The target is a TfoX/Sxy family protein from a Thermoleophilia bacterium, possibly a single domain of it.

Target sequence: MSPGTGAPEGMRNIGPTTAKWLTEVGIDSPERLRRVGAAEAYRMIKAWRPWDVTLILLWALEGAINDIDWIDVSPERRLELRREVDEVEPD

Starting binder, 88 residues: VGPGDDPAEVEEVLAKIRRAIERIRGLLRQADPDDEEYQVRAAFARTIEERVRQAGSLEEYRQLYYALRVLEGRIRRFLERLERARAQ

Backbone model:
Amino acid sequence: MSPGTGAPEGMRNIGPTTAKWLTEVGIDSPERLRRVGAAEAYRMIKAWRPWDVTLILLWALEGAINDIDWIDVSPERRLELRREVDEVEPD
Amino acid sequence: VGPGDDPAEVEEVLAKIRRAIERIRGLLRQADPDDEEYQVRAAFARTIEERVRQAGSLEEYRQLYYALRVLEGRIRRFLERLERARAQ
Repeated sequence: MSPGTGAPEGMRNIGPTTAKWLTEVGIDSPERLRRVGAAEAYRMIKAWRPWDVTLILLWALEGAINDIDWIDVSPERRLELRREVDEVEPD
Repeated sequence: VGPGDDPAEVEEVLAKIRRAIERIRGLLRQADPDDEEYQVRAAFARTIEERVRQAGSLEEYRQLYYALRVLEGRIRRFLERLERARAQ
């Protein structure tokens, strides 16, 4: 029996499209998403799909990690996440 | 090479892609292959490399190069975190 590393699609806020994007950037399980965190996952997906991604994805990833609806990610937490993803990209 | 693409610009971006892949491979050799964060970034690198082989236009190559540059940065910051952890 394959234990529950299932695709990220089973996580709250994560539909088929987001699960596909996560897998493409190497985050193919809930455990990997929790390990890398919402900001890092968002940075990699944004680089991979720059025209398809908004801050709603960032809230969705954070909510998935914490098992809450993305709309319930607090304004304070949203500000923290935005600061993290707005750090200068390495060149 | 797509219609309207300048062959010289295509050659230039492909050279940048090749060098970025070489740098990424070198960086990844510094990390533990059993580390989950390594495995994520190594998998993303393989995804990008596969797409480079399938691509056929300057626009696609530029987008893939950008993704490689972002990934390189994420790998360097990962390695920096490991170095700080070992120093403590």

No laboratory binding data stand behind this text; structures and effects alike are computed predictions.

The first variant changes one residue of the starting design, which is the running best to begin with: Phe44 to Ile, in the binder's second helix. Binding after this mutation is predicted to be far worse than that of the running best. Phe44 sits against the target's Val25, Met44 and Trp48, an oily patch with an aromatic ring in it. With Ile, the model finds no placement it trusts, so there are no new contacts to read. A likely reason is that Ile is smaller and has no ring to set against Trp48. Phe44 stays.

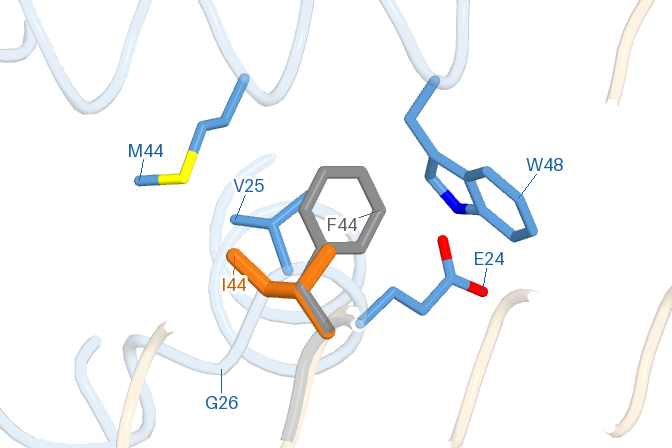
Phe44 to Ile, with the variant laid onto the earlier design's pose, near the target's Glu24, Val25, Gly26, Met44 and Trp48; the old side chain is gray, the new one orange and the target's residues blue. Only one of the repeated predictions is pictured each time, with dashes for its possible hydrogen bonds; the text goes by what most predictions agree on, which may be fewer bonds.

The second variant carries Arg74 to Met, in the binder's third helix. Evaluated for binding, this mutation is predicted to hurt. Arg74 forms a salt bridge with the target's Glu40, but it also lies close to the target's Arg43, which has the same charge. Met74 gives up both relationships and rests on the target's Met44 instead. Nearby, the binder's Tyr66 picks up contacts with Glu89 and Pro90 of the target, while Ile48 and Leu64 of the binder let go of the target's Trp48. The loss of grip on that tryptophan may be part of the cost. Arg74 stays for now.

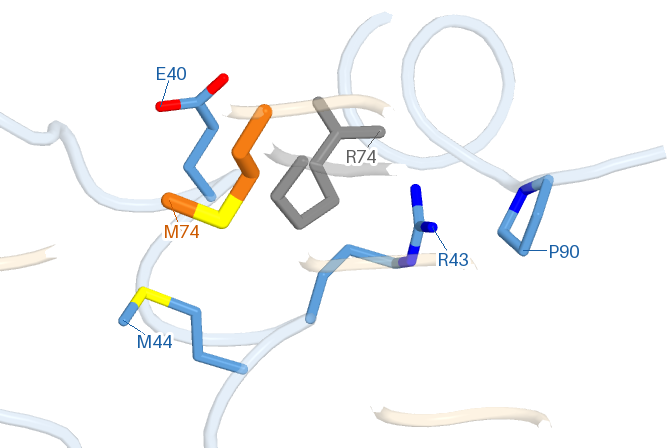
Arg74 to Met, beside the target's Glu40, Arg43, Met44 and Pro90.

Next come two mutations together, both in helix 2: Glu36 to Pro and Arg41 to Tyr. Assessed as a pair, they give a binder expected to underperform the running best. Each original residue makes a salt bridge, Glu36 with the target's Arg32 and Arg41 with the target's Glu40. In their place, Pro36 leans on the target's Arg35 and Tyr41 on its Met44. Two charge pairs are traded for uncharged contacts, which may explain the drop, though the pair can't say which mutation matters more. Neither is kept.

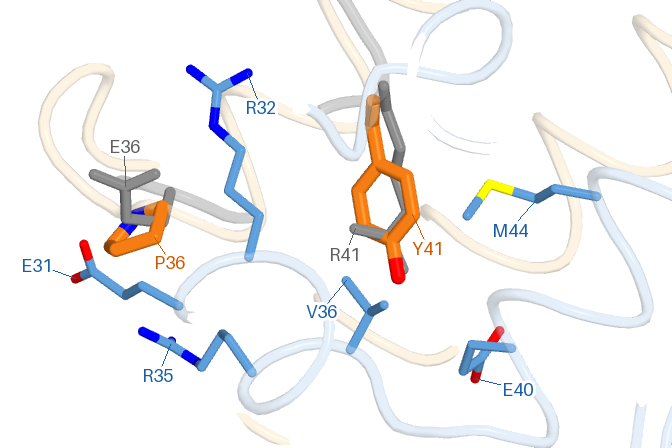
Glu36 to Pro and Arg41 to Tyr, with the target's Glu31, Arg32, Arg35, Val36, Glu40 and Met44.

The following variant again has Arg41 to Tyr, now with Glu59 to Pro in helix 3. The predicted change in binding is a large decrease. Arg41 starts out paired with the target's Glu40, whereas Glu59 has no lasting contact with the target at all. The model offers no trustworthy position for either new residue. Proline tends to disturb a helix, so Pro59 could do damage without ever touching the target, but the two mutations are not separated here. The starting design remains the running best.

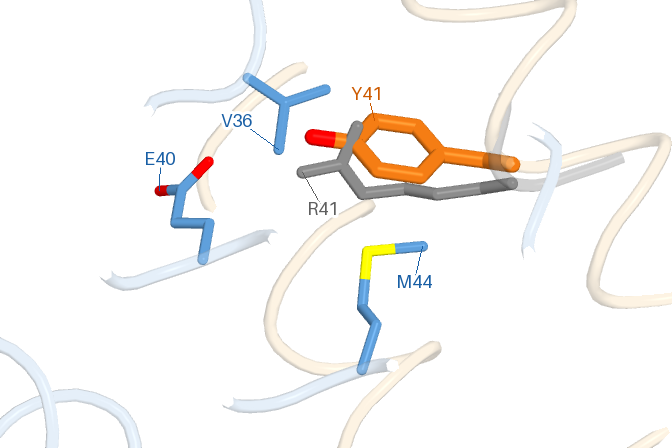
Arg41 to Tyr, near the target's Val36, Glu40 and Met44.

Another helix 2 pair follows: Gln39 to Gly and Arg41 to Glu. The resulting interface is likely worse than that of the running best. Gln39 hydrogen-bonds to the target's Arg32, and Gly39, with no side chain to reach out, only grazes it. Arg41 loses its salt bridge with the target's Glu40, and Glu41 finds no steady partner. An acid facing an acid is a plausible problem, though the loss at position 39 may contribute as well. Some contacts appear in helix 3, including the binder's Ala67 against the target's Ala47, but they don't make up the difference in the prediction. Both original residues stay.

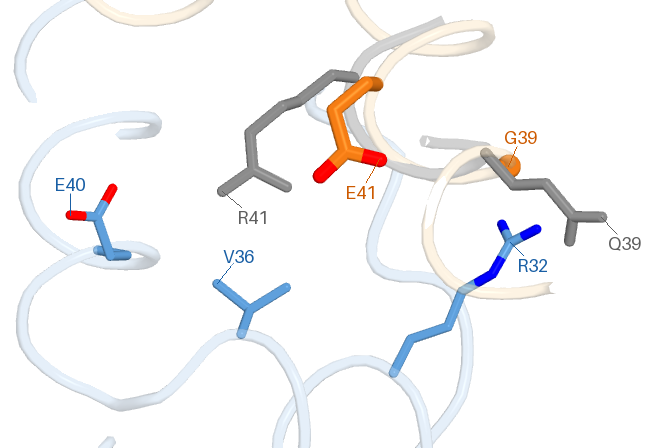
Gln39 to Gly and Arg41 to Glu, with the target's Arg32, Val36 and Glu40.

Position 74 comes up again, this time as Arg74 to His. Binding by this variant is predicted to trail that of the running best by a wide margin. The arginine it replaces has the target's Glu40 as a partner and the target's Arg43 as an uneasy neighbor. For His74 there is no reliable placement, so its contacts can't be compared. One possibility is that a ring is awkward to fit at this spot. The mutation is dropped.

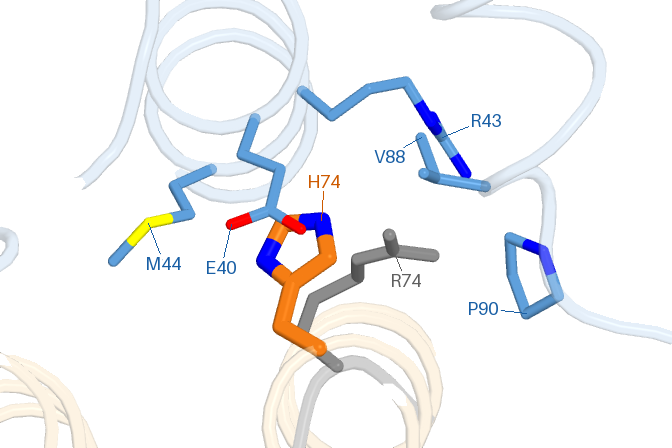
Arg74 to His, near the target's Glu40, Arg43, Met44, Val88 and Pro90.

The same residue is then cut back much further, with Arg74 to Ala. Binding after this mutation is predicted to be far better than that of the running best. Ala74 has no charge to pair with the target's Glu40, yet it still lies against that residue. Around it, the binder's Ala67 now touches the target's Ala47 and Val70 reaches the target's Arg43, though Arg41 loses its own salt bridge with Glu40. Losing the Arg74 salt bridge can't be what sank Met and His, since Ala loses it too. Size is the better guess: a small residue lets the helix sit comfortably here. Ala74 is carried forward in the new running best.

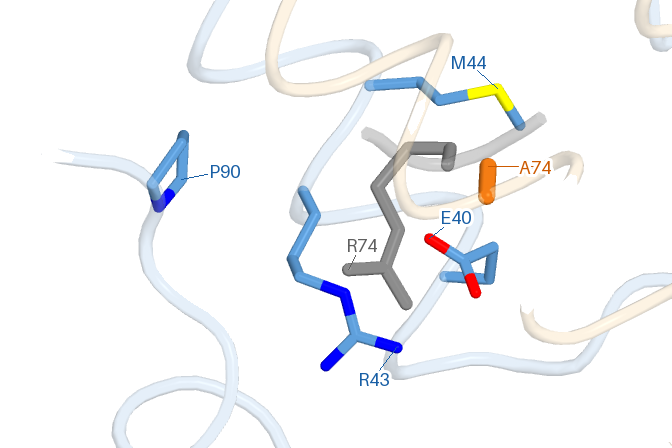
Arg74 to Ala, with the target's Glu40, Arg43, Met44 and Pro90.

On that background, the next variant combines Glu36 to Gln and Arg51 to Val, both in helix 2. Evaluated together, they are predicted to hurt binding badly. Glu36 has a salt bridge with the target's Arg32 and also touches its Arg35; Arg51 lies against the target's Trp48. Neither replacement gets a dependable position in the model. Gln is close to Glu in size but carries no charge for the arginines, and Val is much shorter than Arg, so either change could be costly. The pair doesn't tell them apart, and neither is kept.

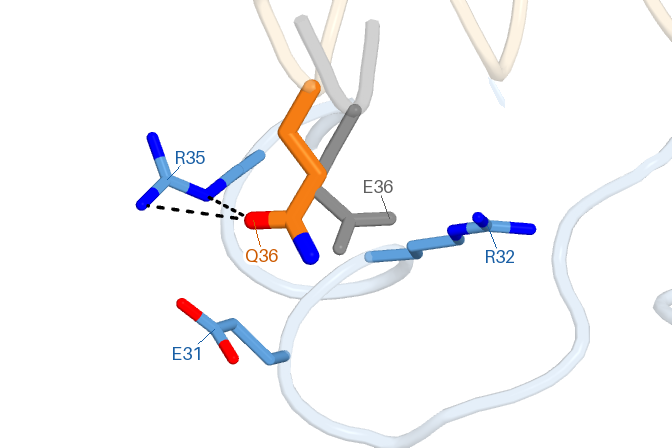
Glu36 to Gln, near the target's Glu31, Arg32 and Arg35.

One residue along the same helix, the next mutation is Glu37 to Phe. Assessed on its own, it leaves a binder predicted to fall far short of the running best. Glu37 lies against the target's Arg35, where its negative charge suits a positive neighbor. Phe37 has no such charge, and the model can't place it with any confidence. The lost attraction to arginine is the simplest explanation. Glu37 stays.

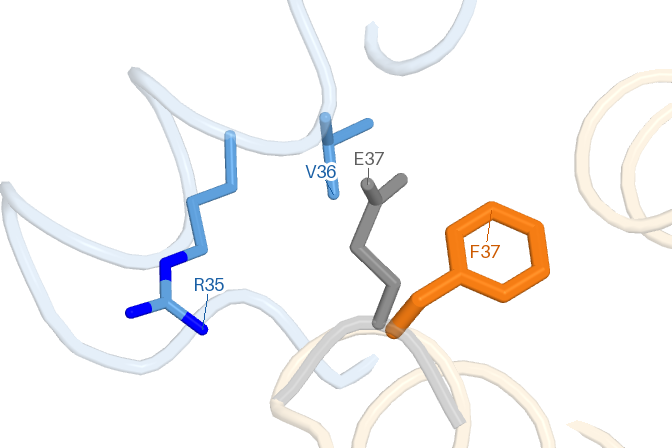
Glu37 to Phe, with the variant laid onto the earlier design's pose, beside the target's Arg35 and Val36.

Back at position 51, the next variant has Arg51 to Phe alone. The predicted change in binding is a large decrease. On paper the swap looks reasonable, because Phe51 still rests on the target's Trp48, just as Arg51 does, and the binder's Leu64 even gains a contact with the same tryptophan. The contacts listed don't explain the result, and they are a reminder that touching the right residue is not enough. Arg51 stays.

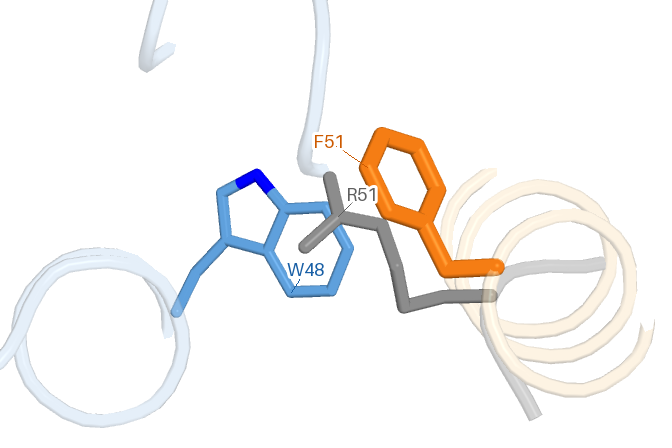
Arg51 to Phe, against the target's Trp48.

The same position is tried with a polar residue, Arg51 to Gln. The interface is likely worse than that of the running best. Gln51 also keeps the contact with the target's Trp48, so once more the contact list alone shows no reason. What Gln, Phe and Val have in common is that none carries arginine's positive charge, and a charged arginine often rests well on the face of an aromatic ring. That would fit all the variants here, but it remains an inference. Arg51 stays.

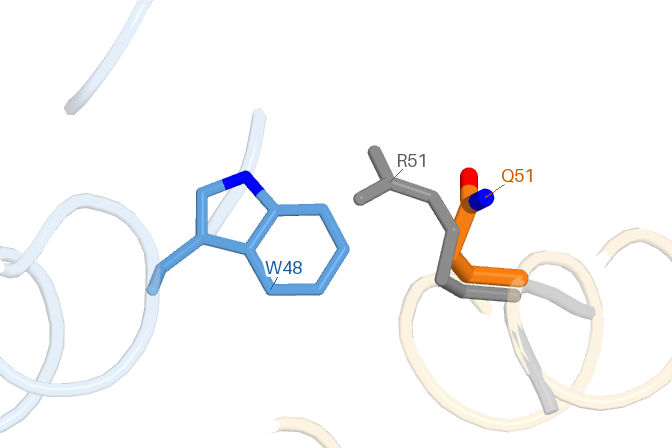
Arg51 to Gln, against the target's Trp48.

Next is Arg41 to Trp in helix 2. Binding by this variant is predicted to trail that of the running best by a large margin. Since Ala74 came in, Arg41 has only light contact with the target's Val36 and Glu40. Trp41 makes fuller contact, with Val36 and Met44 of the target. Meanwhile the binder's Glu36 and Glu37 lose their packing against Arg32 and Arg35, and Val40 loses touch with the target's Ile27. The bulk of tryptophan may be pushing its neighbors out of place. Arg41 stays.

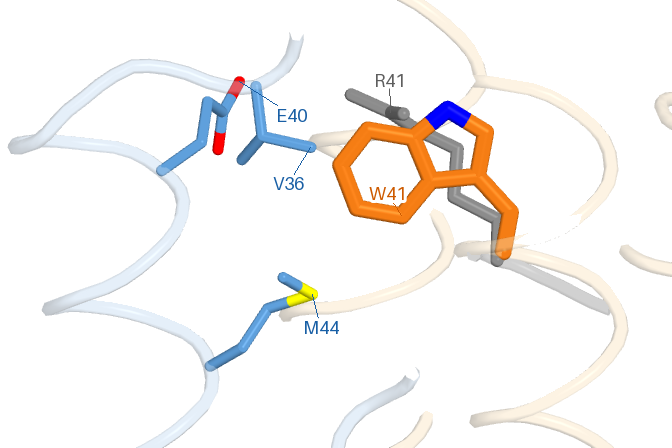
Arg41 to Trp, with the target's Val36, Glu40 and Met44.

In helix 3, the next mutation is Val70 to Met. Binding after it is predicted to be far worse than that of the running best. Val70 nestles among the target's Arg43, Ala47 and Pro90. Met is just as oily but longer, and the model no longer settles on a position it trusts. The space between the helices may simply be too tight for the extra length. Val70 stays.

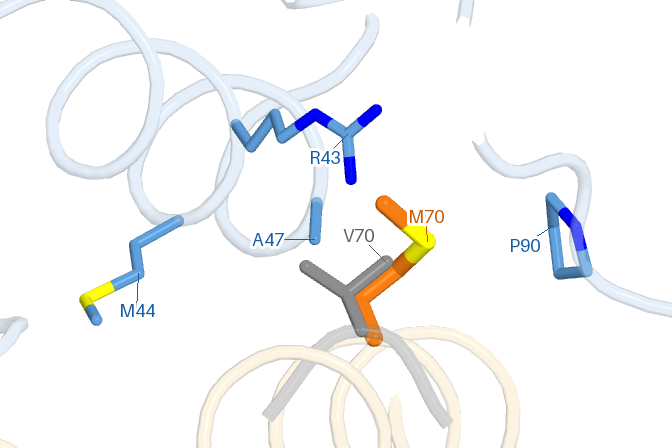
Val70 to Met, among the target's Arg43, Met44, Ala47 and Pro90.

Now an earlier pair returns, this time alongside Ala74: Glu36 to Pro and Arg41 to Tyr. Evaluated on this background, the two mutations are predicted to help binding. Pro36 gives up the salt bridge with the target's Arg32 but rests on Glu31 and Arg35. Tyr41 turns a light touch into real packing against Val36 and Met44 of the target. The binder's Glu37 gains a salt bridge with Arg35, and Gln63 gains a hydrogen bond to the backbone of Trp48. On the starting design the same pair looked worse. One difference is that Arg41 had a salt bridge to lose there and has none here. The credit belongs to the pair, and both mutations join Ala74 in the new running best.

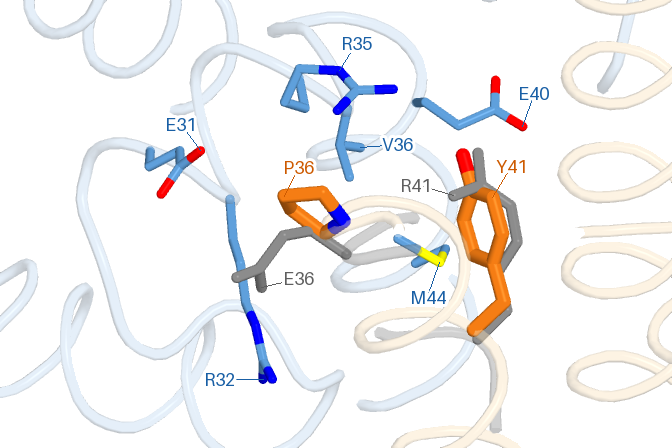
Glu36 to Pro and Arg41 to Tyr on the Ala74 background, with the target's Glu31, Arg32, Arg35, Val36, Glu40 and Met44.

The next variant makes two changes in helix 3: Ala74 to Pro and Glu80 to Arg. Assessed together, they give a binder predicted to do far worse than the running best. The backbone of Ala74 hydrogen-bonds to the target's Glu40. Pro74 still touches Glu40 but loses that bond, and the binder's Gln63 and Val70 lose contacts too. Position 80 has no steady contact with the target before or after. Proline's habit of disrupting helices makes it the likelier culprit, though the variant doesn't prove it. Ala74 and Glu80 stay.

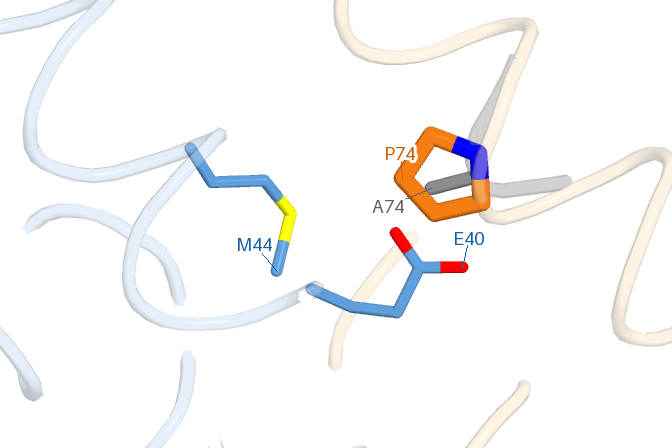
Ala74 to Pro, beside the target's Glu40 and Met44.

Two arginines are introduced next: Glu22 to Arg in helix 1 and Ala43 to Arg in helix 2. The predicted change in binding is close to none. Residue 22 of the binder doesn't meet the target in either form. Ala43 barely brushes the target's Gly26, while Arg43 of the binder packs there and forms a salt bridge with Asp28. It also ends up close to the target's Arg32, a like charge, and the binder's Pro36 loses its contact with Arg35. Gains and losses may roughly cancel. The running best is left as it was.

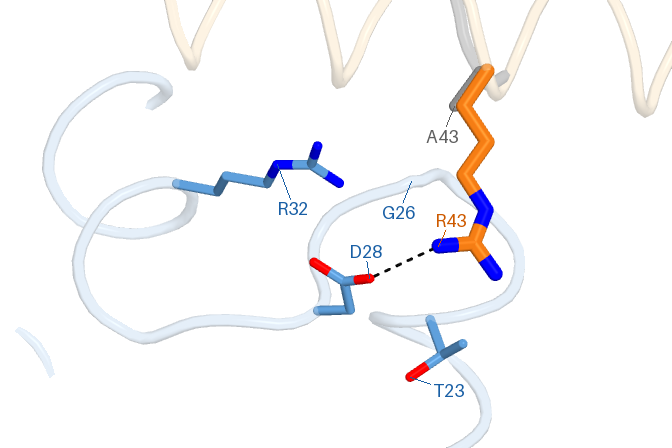
The binder's Ala43 to Arg, near the target's Thr23, Gly26, Asp28 and Arg32.

The next pair is Ile48 to Tyr in helix 2 and Phe78 to Glu in helix 3. The interface is likely far worse than that of the running best. Ile48 packs against the target's Trp48, and Phe78 only skims its Arg35. The model has no firm position for either new residue. Tyr is larger than Ile and may not fit in this packed stretch, but a part played by Glu78 can't be excluded. Both original residues stay.

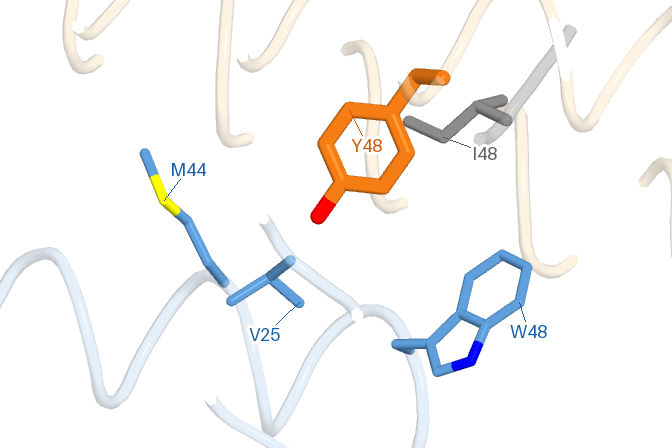
The binder's Ile48 to Tyr, with the target's Val25, Met44 and Trp48.

Position 36 returns with a partner in helix 3: Pro36 to Leu and Gln63 to Gly. Binding by this variant is predicted to resemble that of the running best. Leu36 keeps the contact with the target's Glu31 but not the one with Arg35, and the binder's Glu37 no longer packs on Arg35 either. Gly63 has no side chain, so the hydrogen bond to the backbone of Trp48 disappears. That these losses cost so little suggests none of them is critical, unless one mutation is masking the other. Neither is adopted.

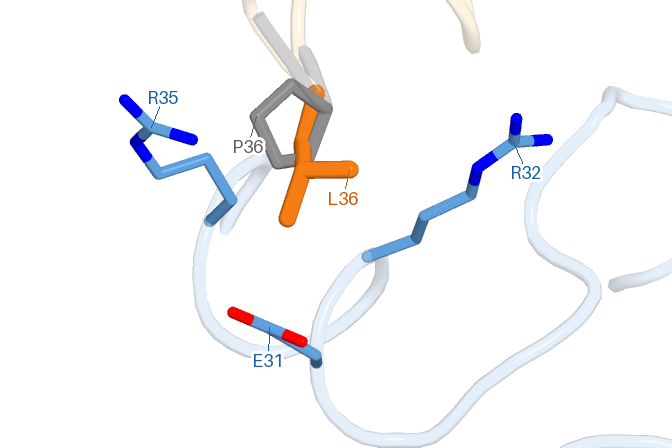
Pro36 to Leu, near the target's Glu31, Arg32 and Arg35.

The last variant puts two larger residues into helix 3: Val70 to Tyr and Ala74 to Arg. Binding after these mutations is predicted to be far worse than that of the running best. Val70 packs among the target's Arg43, Met44 and Ala47, and Ala74 sits close against Glu40. With both enlarged, the model gives no reliable placement for either. Crowding is the natural inference, in keeping with the other replacements at these two positions, but the shares can't be divided.

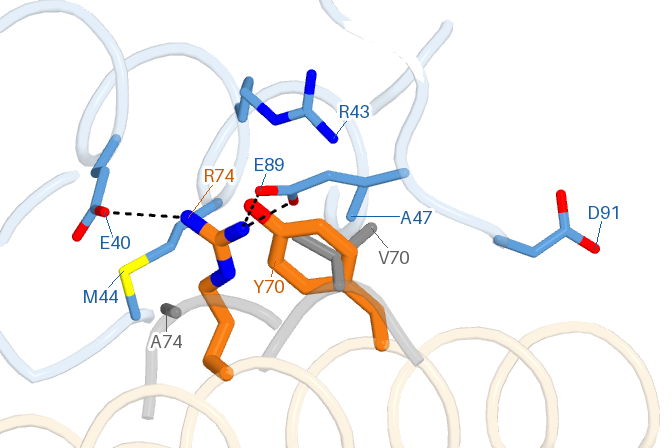
Val70 to Tyr and Ala74 to Arg, with the target's Glu40, Arg43, Met44, Ala47, Glu89 and Asp91.

The overall best is therefore the starting design with three mutations, Arg74 to Ala, Glu36 to Pro and Arg41 to Tyr, and it is predicted to bind far better than the start.

Final binder sequence: VGPGDDPAEVEEVLAKIRRAIERIRGLLRQADPDDPEYQVYAAFARTIEERVRQAGSLEEYRQLYYALRVLEGAIRRFLERLERARAQ

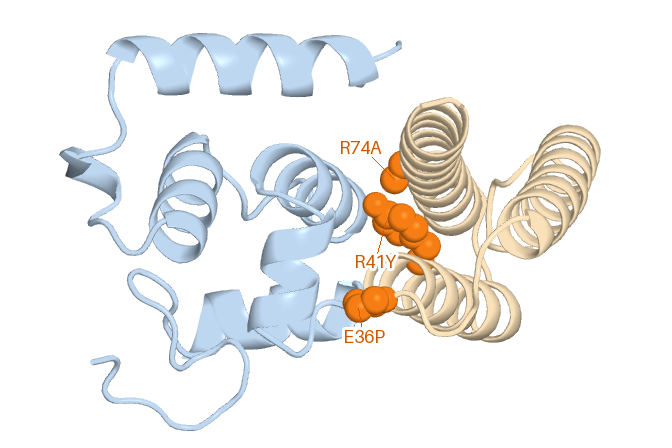
The whole final complex, with the target in pale blue, the binder in pale orange and the side chains that differ from the start as orange spheres.

What does this target seem to want? The predictions favor a binder that lays two helices against it, with oily residues around the target's Trp48, Met44 and Ala47 and acids near its arginines. In helix 2, position 44 favors Phe over the smaller Ile. Ile48 also looks worth keeping, though its one replacement came with a second change. Position 51 favors Arg: Phe and Gln each did worse alone, even while touching Trp48, and Val did worse in a pair.

At position 37 an acid is favored, facing the target's Arg35. Position 36 is more forgiving, since Pro and Leu come out about level, with the caveat that Leu arrived with another mutation. Position 41 depends on its surroundings: Tyr is favored together with Pro36 once Ala74 is in place, but not before, and Trp looks too big.

In helix 3, small is the theme. Position 74 favors Ala, and every larger side chain tried there fared worse, as did Pro, though Pro and the returning Arg were each tested with a partner. Position 70 favors Val over the longer Met and, in a pair, over Tyr.

The predictions advise against bulk where helix 3 meets the target, proline in the middle of that helix, and giving up Arg51 or Glu37. They also favor retesting a rejected mutation once its neighbors have changed.